# Designing a minibinder against bacterial shikimate dehydrogenase

This site on bacterial NADP-dependent shikimate dehydrogenase mixes exposed aromatic rings, charged helix surfaces and a cleft lined with polar and nonpolar groups. A binder must cover the greasy patches without leaving buried polar atoms short of partners. Everything said here about binding comes from computed structures and outcomes, with nothing measured.

Target sequence: MDKFGLIGRNISYSFSKAYFSKKFEQENINATYDNFDIDSIEHFKAIIKTTKHLKGLNVTIPYKESIMPYLDSIDKKAKKIGAVNTIKITKKGKLKGYNTDCYGFKKSLAPLLEDHHKRALILGTGGASKAIAYALKKSHIDVNFVSRTASKKGHFTYTGLTKELVEDHQIIVNCTPLGTFPNVDDAPNIPYQGITSAHILYDLVYNPKETAFLNFGKKKGAKTINGLKMLKLQADKAWRIWNK

Starting 93-residue minibinder: MASKKSELIAKELLKELYKLQDAFLEYKKSKKKGSSKTPEDKKEFKKQFKKFKKKLKKFMDSGNYSLFDDEELFYIFSFFDYYYNGRGIISLS

The predicted pose of the binder on its target:
Amino acid sequence: MDKFGLIGRNISYSFSKAYFSKKFEQENINATYDNFDIDSIEHFKAIIKTTKHLKGLNVTIPYKESIMPYLDSIDKKAKKIGAVNTIKITKKGKLKGYNTDCYGFKKSLAPLLEDHHKRALILGTGGASKAIAYALKKSHIDVNFVSRTASKKGHFTYTGLTKELVEDHQIIVNCTPLGTFPNVDDAPNIPYQGITSAHILYDLVYNPKETAFLNFGKKKGAKTINGLKMLKLQADKAWRIWNK
Amino acid sequence: MASKKSELIAKELLKELYKLQDAFLEYKKSKKKGSSKTPEDKKEFKKQFKKFKKKLKKFMDSGNYSLFDDEELFYIFSFFDYYYNGRGIISLS
């Protein structure tokens, strides 16, 4: 029986466990997907040593970066991103790292993109933000981050954002936990009056399905998308990687 | 082939989860009211939630993950991730 799993800290349930467990049931795949909840990254080696028939792993917070020194090789995209969310374990026991968040984000965004989408704002620095920035840049979209403190090059501050800056950045990606259940009335503090029907608002939150952030955009005629499609696509890509 | 009975059980488990969600939100609001929300009240809620989590996990792990659509799965797992881990779900790969 092939074994797969998610490595993280404080992970009693996960989207990935549910998604792959449902997939294995529906497709009659003789495999399991389990959560490996570890207090520190140094316990990773024990998982590899003691888990028989382990074929692949996903990696989540806080280990996406600290896992990298433990790997035998890292895919070029994942190395450029600086984070690994997927590990293939070869028949010879070699560990190769990948990042499927980039694929998931790019693939989910692509049907919404139009030629006028030249600039993007990324709100926050969550675990997927590096992969999202990489994906946007590879799609020839200029990326600026928003932070609360005095900005460095390529950063704006929330207090320094103007209606005009929002108008000029027609892709806005929420990488903060603002608006996630149960604080459903929370949203990033940006000039929403700058949002138009030319905008895409992308929220990595997926519960609720329509966050306050997305609702503000919808009222302005913007296209909106939550994080569910990205989560499904990154999982599907990981599956393909494990079965090469 | 017991799929109809299992489907009814899945629906009842979701109803129970929605009730626990409402109780949790009400518990949070009533913390503003002071001493009527004691460590014992919190302990009782944690007991009920732990019992429900065990029941749901046992049901799903018995080959019943496919009885939930993707939206239902999001809801289930985002709620548990918040309750136990205190974090958003945006960092999941």

Initially, the binder's third helix runs past target Tyr13, Ala18 and Tyr206, and the loop before it hydrogen-bonds to target Glu25. Its first helix meets target Phe181, and its C-terminal tail enters the cleft. Each mutant is compared with the baseline, the best design so far, and substitutions always refer to the binder.

## 1. Tyr65Phe/Phe80Tyr

This pair is expected to hurt binding. Loop residue 65 loses its hydroxyl but keeps its contacts along the target helix from Ala18 to Glu25. Residue 80, in the third helix, gains a hydroxyl and still lies against target Tyr13. So little changes that the contacts do not explain the setback.

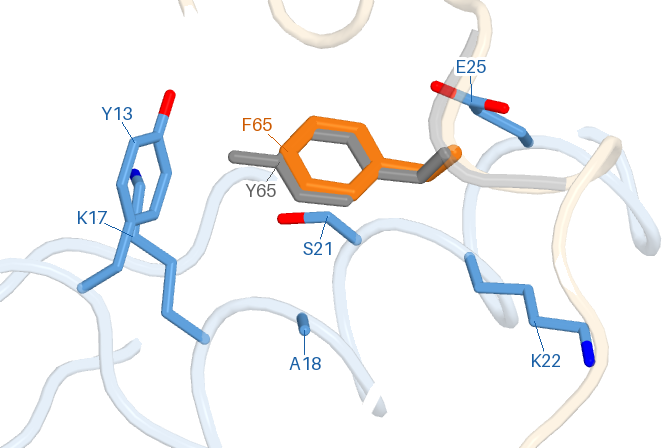
Tyr65Phe near target Tyr13, Ala18 and Glu25, with the old side chain gray, the new one orange and target residues blue. Only one of the repeated predictions is pictured each time, with dashes for its possible hydrogen bonds; the text counts only contacts that most of the models share.

## 2. Phe80Met/Tyr82Leu

Together, these substitutions are expected to help. Met80 keeps the contact with target Tyr13, while Leu82, also in the third helix, meets target Phe181 where tyrosine met Pro182. Aliphatic side chains may settle more easily against these rings, though neither change is tested alone. This mutant becomes the baseline.

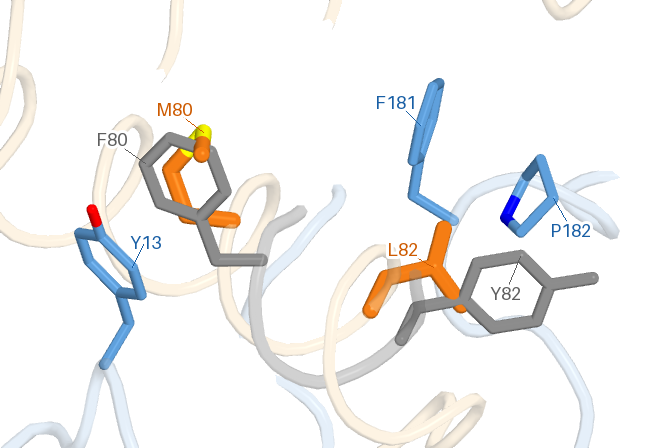
Phe80Met and Tyr82Leu with target Tyr13, Phe181 and Pro182.

## 3. Tyr65Phe/Ile89Ala

The combination is expected to hurt. In the tail, Ala89 gives up isoleucine's packing on target Leu204 and Val205 but forms a backbone hydrogen bond with target Tyr206. Phe65 largely reproduces the tyrosine's contacts. Its presence in mutant 1 too makes it a suspect, without proving it responsible.

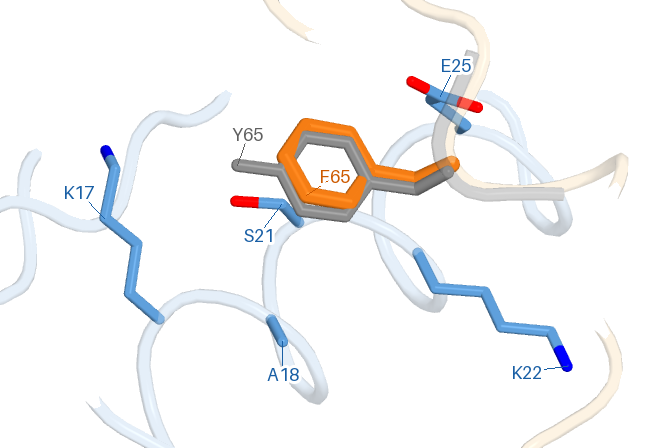
Tyr65Phe beside target Ala18, Ser21, Lys22 and Glu25.

## 4. Met80Tyr/Leu82Tyr/Ser91Ala

Binding is expected to suffer. Tyr80 has no lasting hold on the target, whereas methionine rested on its Tyr13. Tyr82 covers target Phe181 and Pro182. In the tail, Ala91 forfeits serine's hydrogen bonds to target Thr60 and Ile61 and gains little in return. Either loss could contribute.

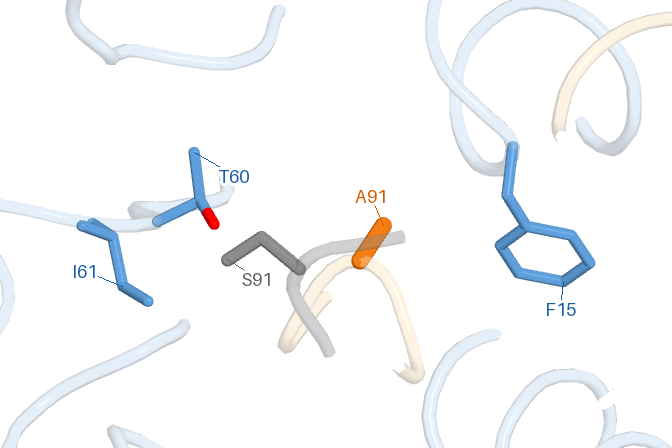
Ser91Ala near target Phe15, Thr60 and Ile61.

## 5. Lys28His/Met80Tyr

These changes are expected to hurt. His28, in the first helix, preserves lysine's hydrogen bond to target Asn183 and adds packing on Pro182. Tyr80 stays on target Tyr13, but binder Phe74 loses contact with target Ala18, Tyr19 and Lys232. The bulkier residue 80 may disturb how the third helix sits.

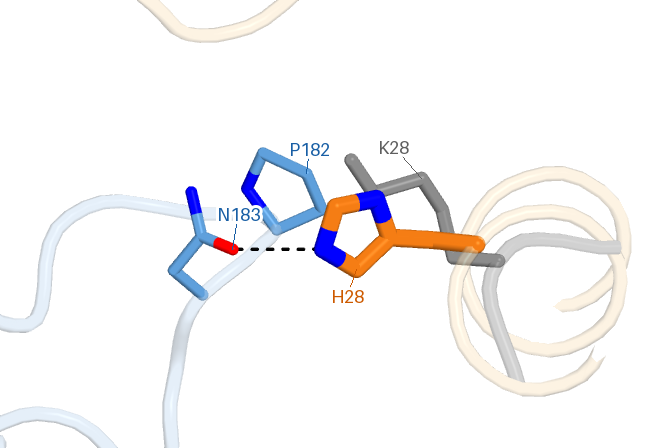
Lys28His beside target Pro182 and Asn183.

## 6. Met80Tyr/Ser91Ala/Leu92Ser

The expected effect is to hurt binding. Ala91 exchanges hydrogen bonds for packing on target Leu204 and Leu231. Ser92 only skims the cleft, where leucine lay against target Leu204, Met230 and Leu231. Tyr80 still touches target Tyr13, yet every mutant carrying it has fallen behind. The baseline remains mutant 2.

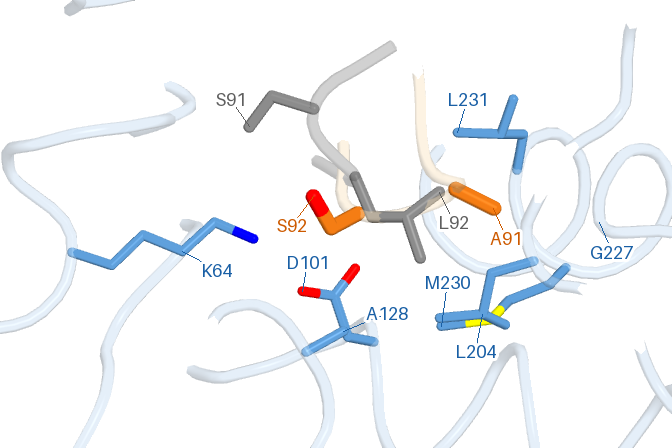
Ser91Ala and Leu92Ser among target Lys64, Leu204, Met230 and Leu231.

## 7. Lys53Leu/Tyr65Glu/Tyr84Phe

This trio is expected to hurt badly. Glu65 retains only target Ala18, and the backbone hydrogen bonds from binder residues 64–66 to target Glu25 disappear. Placing a carboxylate near that glutamate plausibly repels the loop. Leu53, in the second helix, loses a marginal contact with target Tyr13, and Phe84, in the third, also leaves that ring.

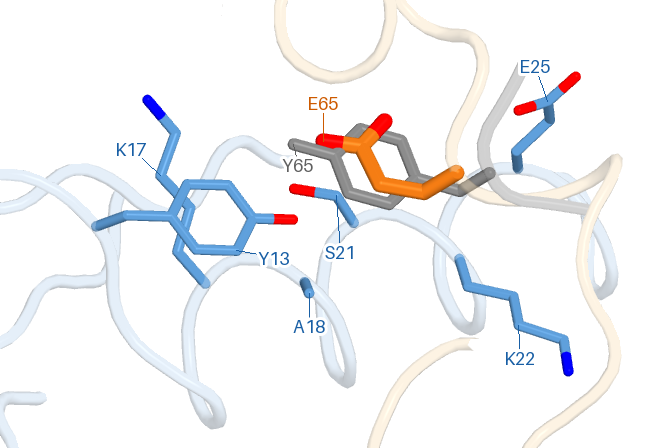
Tyr65Glu near target Ala18, Lys22 and Glu25.

## 8. Gln21Met/Lys28His/Ile89Ala

The three together are expected to help. Met21 offers target Phe181 a less polar partner than glutamine, and His28 adds packing on target Pro182 while keeping the bond to Asn183. Ala89 and binder Ser91 now pair backbone to backbone with target Tyr206 and Leu204, respectively, suggesting that the tail has room to lie closer. His28 and Ala89 each appeared in a losing mutant, so their effects may depend on their companions. All three substitutions enter the baseline.

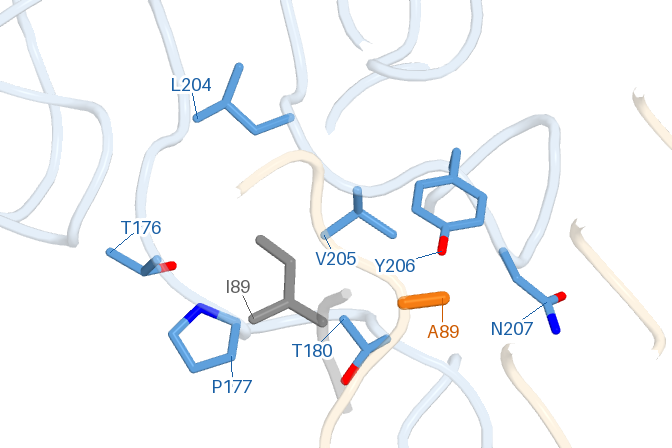
Ile89Ala beside target Leu204, Val205, Tyr206 and Asn207.

## 9. Ser91Ala/Ser93Thr

This pair is expected to help, and becomes the new baseline. Ala91 keeps the backbone bond to target Leu204 and extends its packing to Met230 and Leu231. Unlike in mutants 4 and 6, the serine it replaces has already left target Thr60, which may make its hydroxyl easier to spare. Terminal Thr93 keeps hydrogen bonds to target Asn85 and Asp101, trades Lys64 for Thr60 and Gln234, and packs on Asn58. Threonine plausibly fills more space while remaining polar.

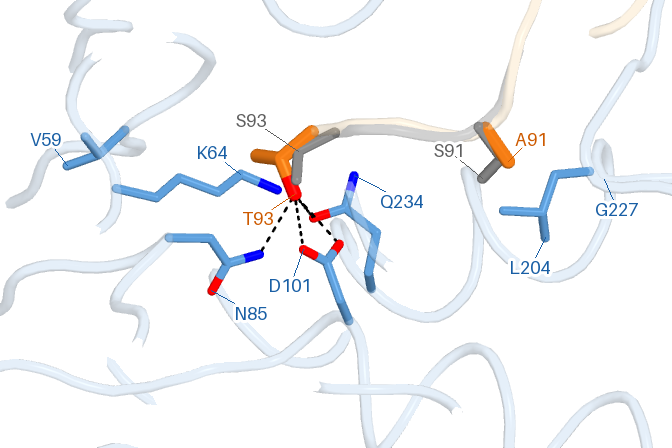
Ser91Ala and Ser93Thr with target Asn85, Asp101, Leu204 and Gln234.

## 10. His28Glu/Glu71Leu/Gly88Phe

Here the substitutions are expected to hurt. Glu28 loses the hydrogen bond to target Asn183, and Leu71, in the third helix, cannot maintain the salt bridge to target Lys209. Phe88 adds tail packing on target Pro177 and Thr180, apparently too little to compensate.

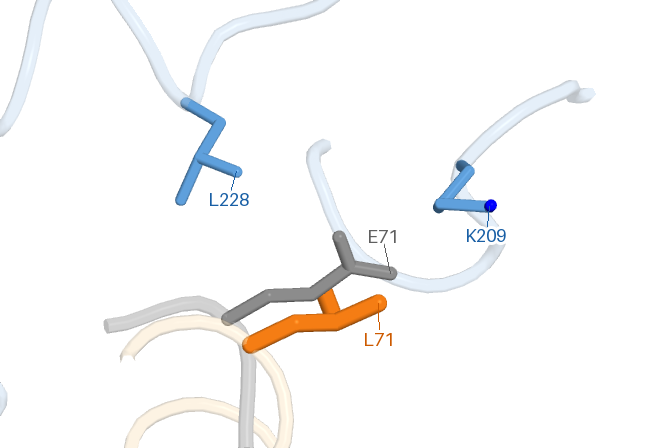
Glu71Leu beside target Lys209 and Leu228.

## 11. Met21Lys/Lys31Arg/Asn64Gln

Binding is expected to be hurt severely. Lys21 still touches target Phe181, but brings a charge to a nonpolar patch. Gln64 loses the loop's backbone bond at that position to target Glu25, perhaps because asparagine better supports the local turn. Residue 31 has no stable target contact in either form.

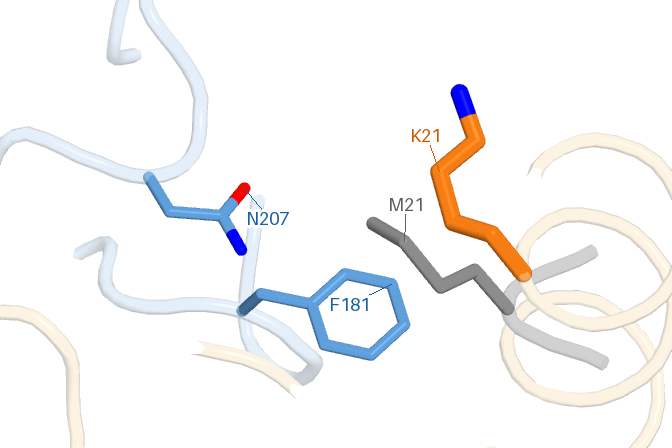
Met21Lys near target Phe181 and Asn207.

## 12. Leu82Tyr/Leu92Ser

Little change in binding is expected, and the baseline stands. Tyr82 keeps target Pro182 but loses Phe181. Ser92 swaps packing on target Ala128 for a hydrogen bond to Lys64. In this baseline, leucine no longer covers the nonpolar patch it did before mutant 6, so there may be less to lose.

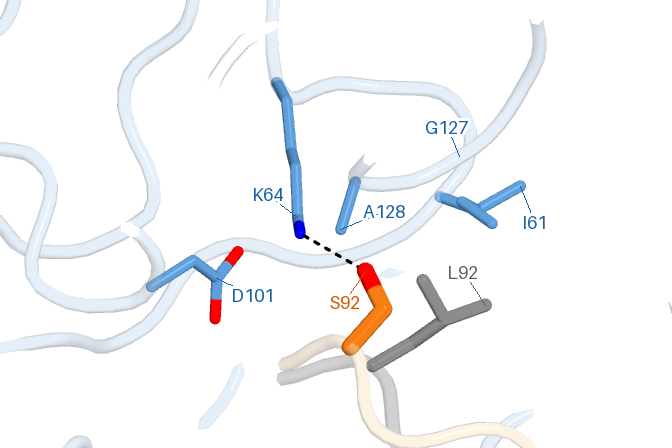
Leu92Ser near target Lys64, Asp101 and Ala128.

## 13. Lys32Arg/Leu82Met/Tyr84Phe

These changes are expected to be roughly neutral and are not kept. Arg32, in the first helix, retains the salt bridge to target Asp186 and adds a hydrogen bond to Asn183. Met82 still covers target Phe181 and Pro182, and Phe84 stays on target Tyr13. Each largely preserves its predecessor's chemistry.

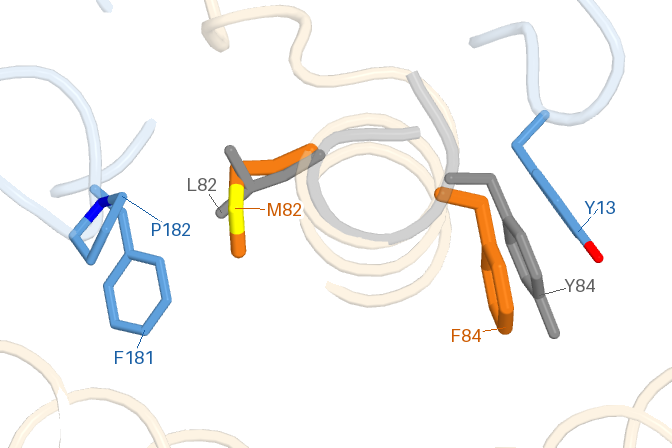
Leu82Met and Tyr84Phe with target Tyr13, Phe181 and Pro182.

## 14. Asn64Lys/Leu73Gln/Thr93Tyr

This mutant is expected to hurt binding greatly. Tyr93 abandons threonine's hydrogen-bond network and rests on target Ile61, probably because its ring does not fit the polar pocket. Lys64 loses the backbone bond to target Glu25, as glutamine did. Gln73 gains a hydrogen bond to the backbone of target Ala18, but puts an amide where the third helix had a nonpolar contact.

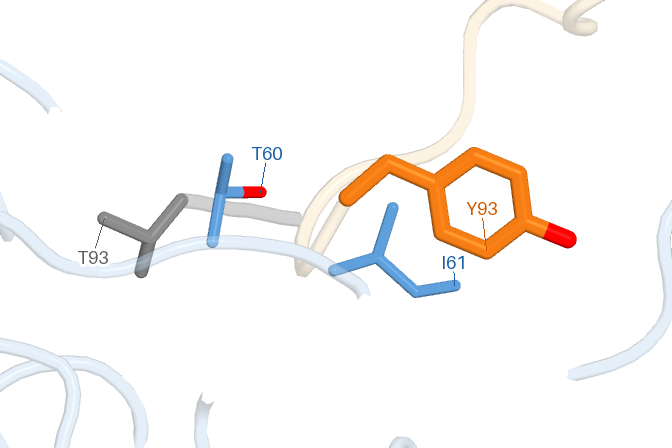
Thr93Tyr near target Thr60 and Ile61, with the old binder superimposed on the new pose.

## 15. Ser66Arg/Met80Ile/Asn85Arg

The set is expected to hurt substantially. Arg66 forms a salt bridge with target Glu25, but serine's hydrogen bonds to it vanish, as does the one from binder Asn64. The charge pair seems a poor replacement for a close-fitting loop. Ile80 still meets target Tyr13, and Arg85 keeps the bond to target Asn10, so any cost from these is hidden.

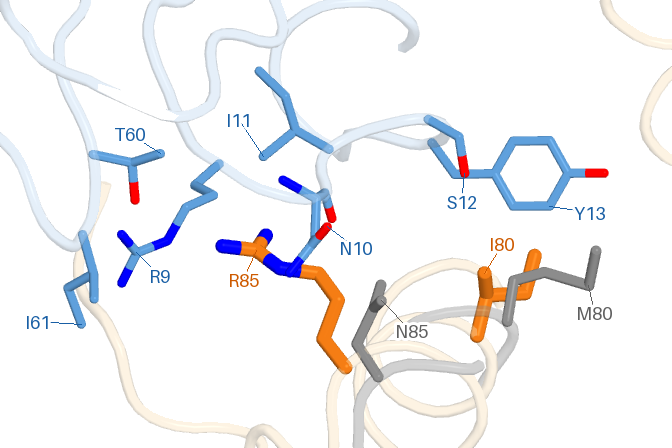
Met80Ile and Asn85Arg near target Asn10, Ile11 and Tyr13.

## 16. His28Tyr/Leu73Ala/Phe77Tyr

These substitutions are expected to hurt markedly. Ala73 loses leucine's packing on target Ala18 and Lys22, probably leaving a gap under the third helix. Tyr28 and Tyr77 keep their predecessors' contacts, though the new hydroxyl at 77, near target Tyr13 and Ala18, could also be costly.

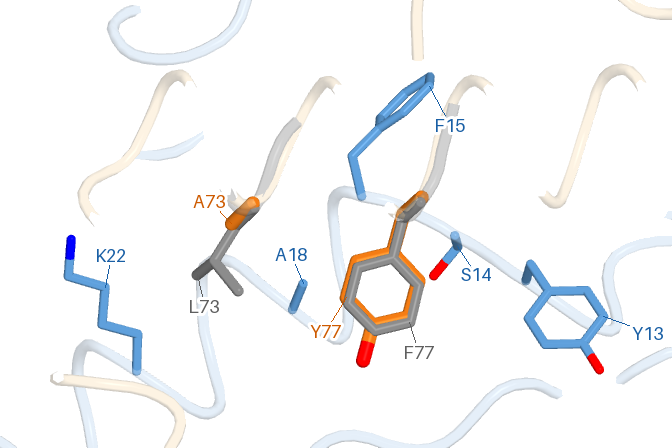
Leu73Ala and Phe77Tyr with target Tyr13, Ala18 and Lys22.

## The resulting design

Mutant 9 is the best overall, carrying Gln21Met/Lys28His/Phe80Met/Tyr82Leu/Ile89Ala/Ser91Ala/Ser93Thr. It is predicted to bind far better than the start, with a confidently modelled interface.

Final sequence: MASKKSELIAKELLKELYKLMDAFLEYHKSKKKGSSKTPEDKKEFKKQFKKFKKKLKKFMDSGNYSLFDDEELFYIFSFMDLYYNGRGAIALT

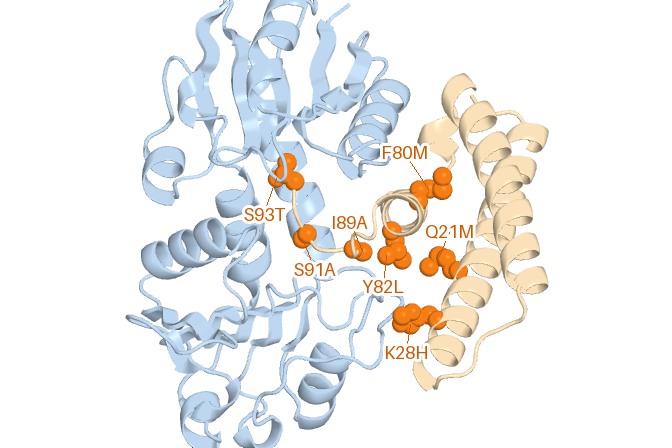
The final complex, with the target pale blue, the binder pale orange and side chains that differ from the start as orange spheres.

## What the target wants

The predictions favor nonpolar cover for the target's exposed rings: binder Met21 and Leu82 at target Phe181, and Met80 at target Tyr13. Binder Leu73, Phe74 and Phe77 seat the third helix against the target surface around Phe15 and Ala18.

Around this core, they favor keeping binder Asn64, Tyr65 and Ser66 against target Glu25, with His28 at target Asn183. Acidic binder residues 70 and 71 pair with target Lys22, Lys232 and Lys209, and a basic residue 32 with target Asp186. In the tail, they favor alanines at 89 and 91, whose backbones pair with target Tyr206 and Leu204, followed by a small hydroxyl-bearing residue at 93. Binder positions 82, 84 and 92 appear more tolerant.

Because all substitutions were tested in groups, the warnings are inferences. The predictions disfavor tyrosine at binder position 80, charge at 21, a small or polar residue at 73, a large ring at 93, and changes that loosen the 64–66 loop or break the salt bridge at 71.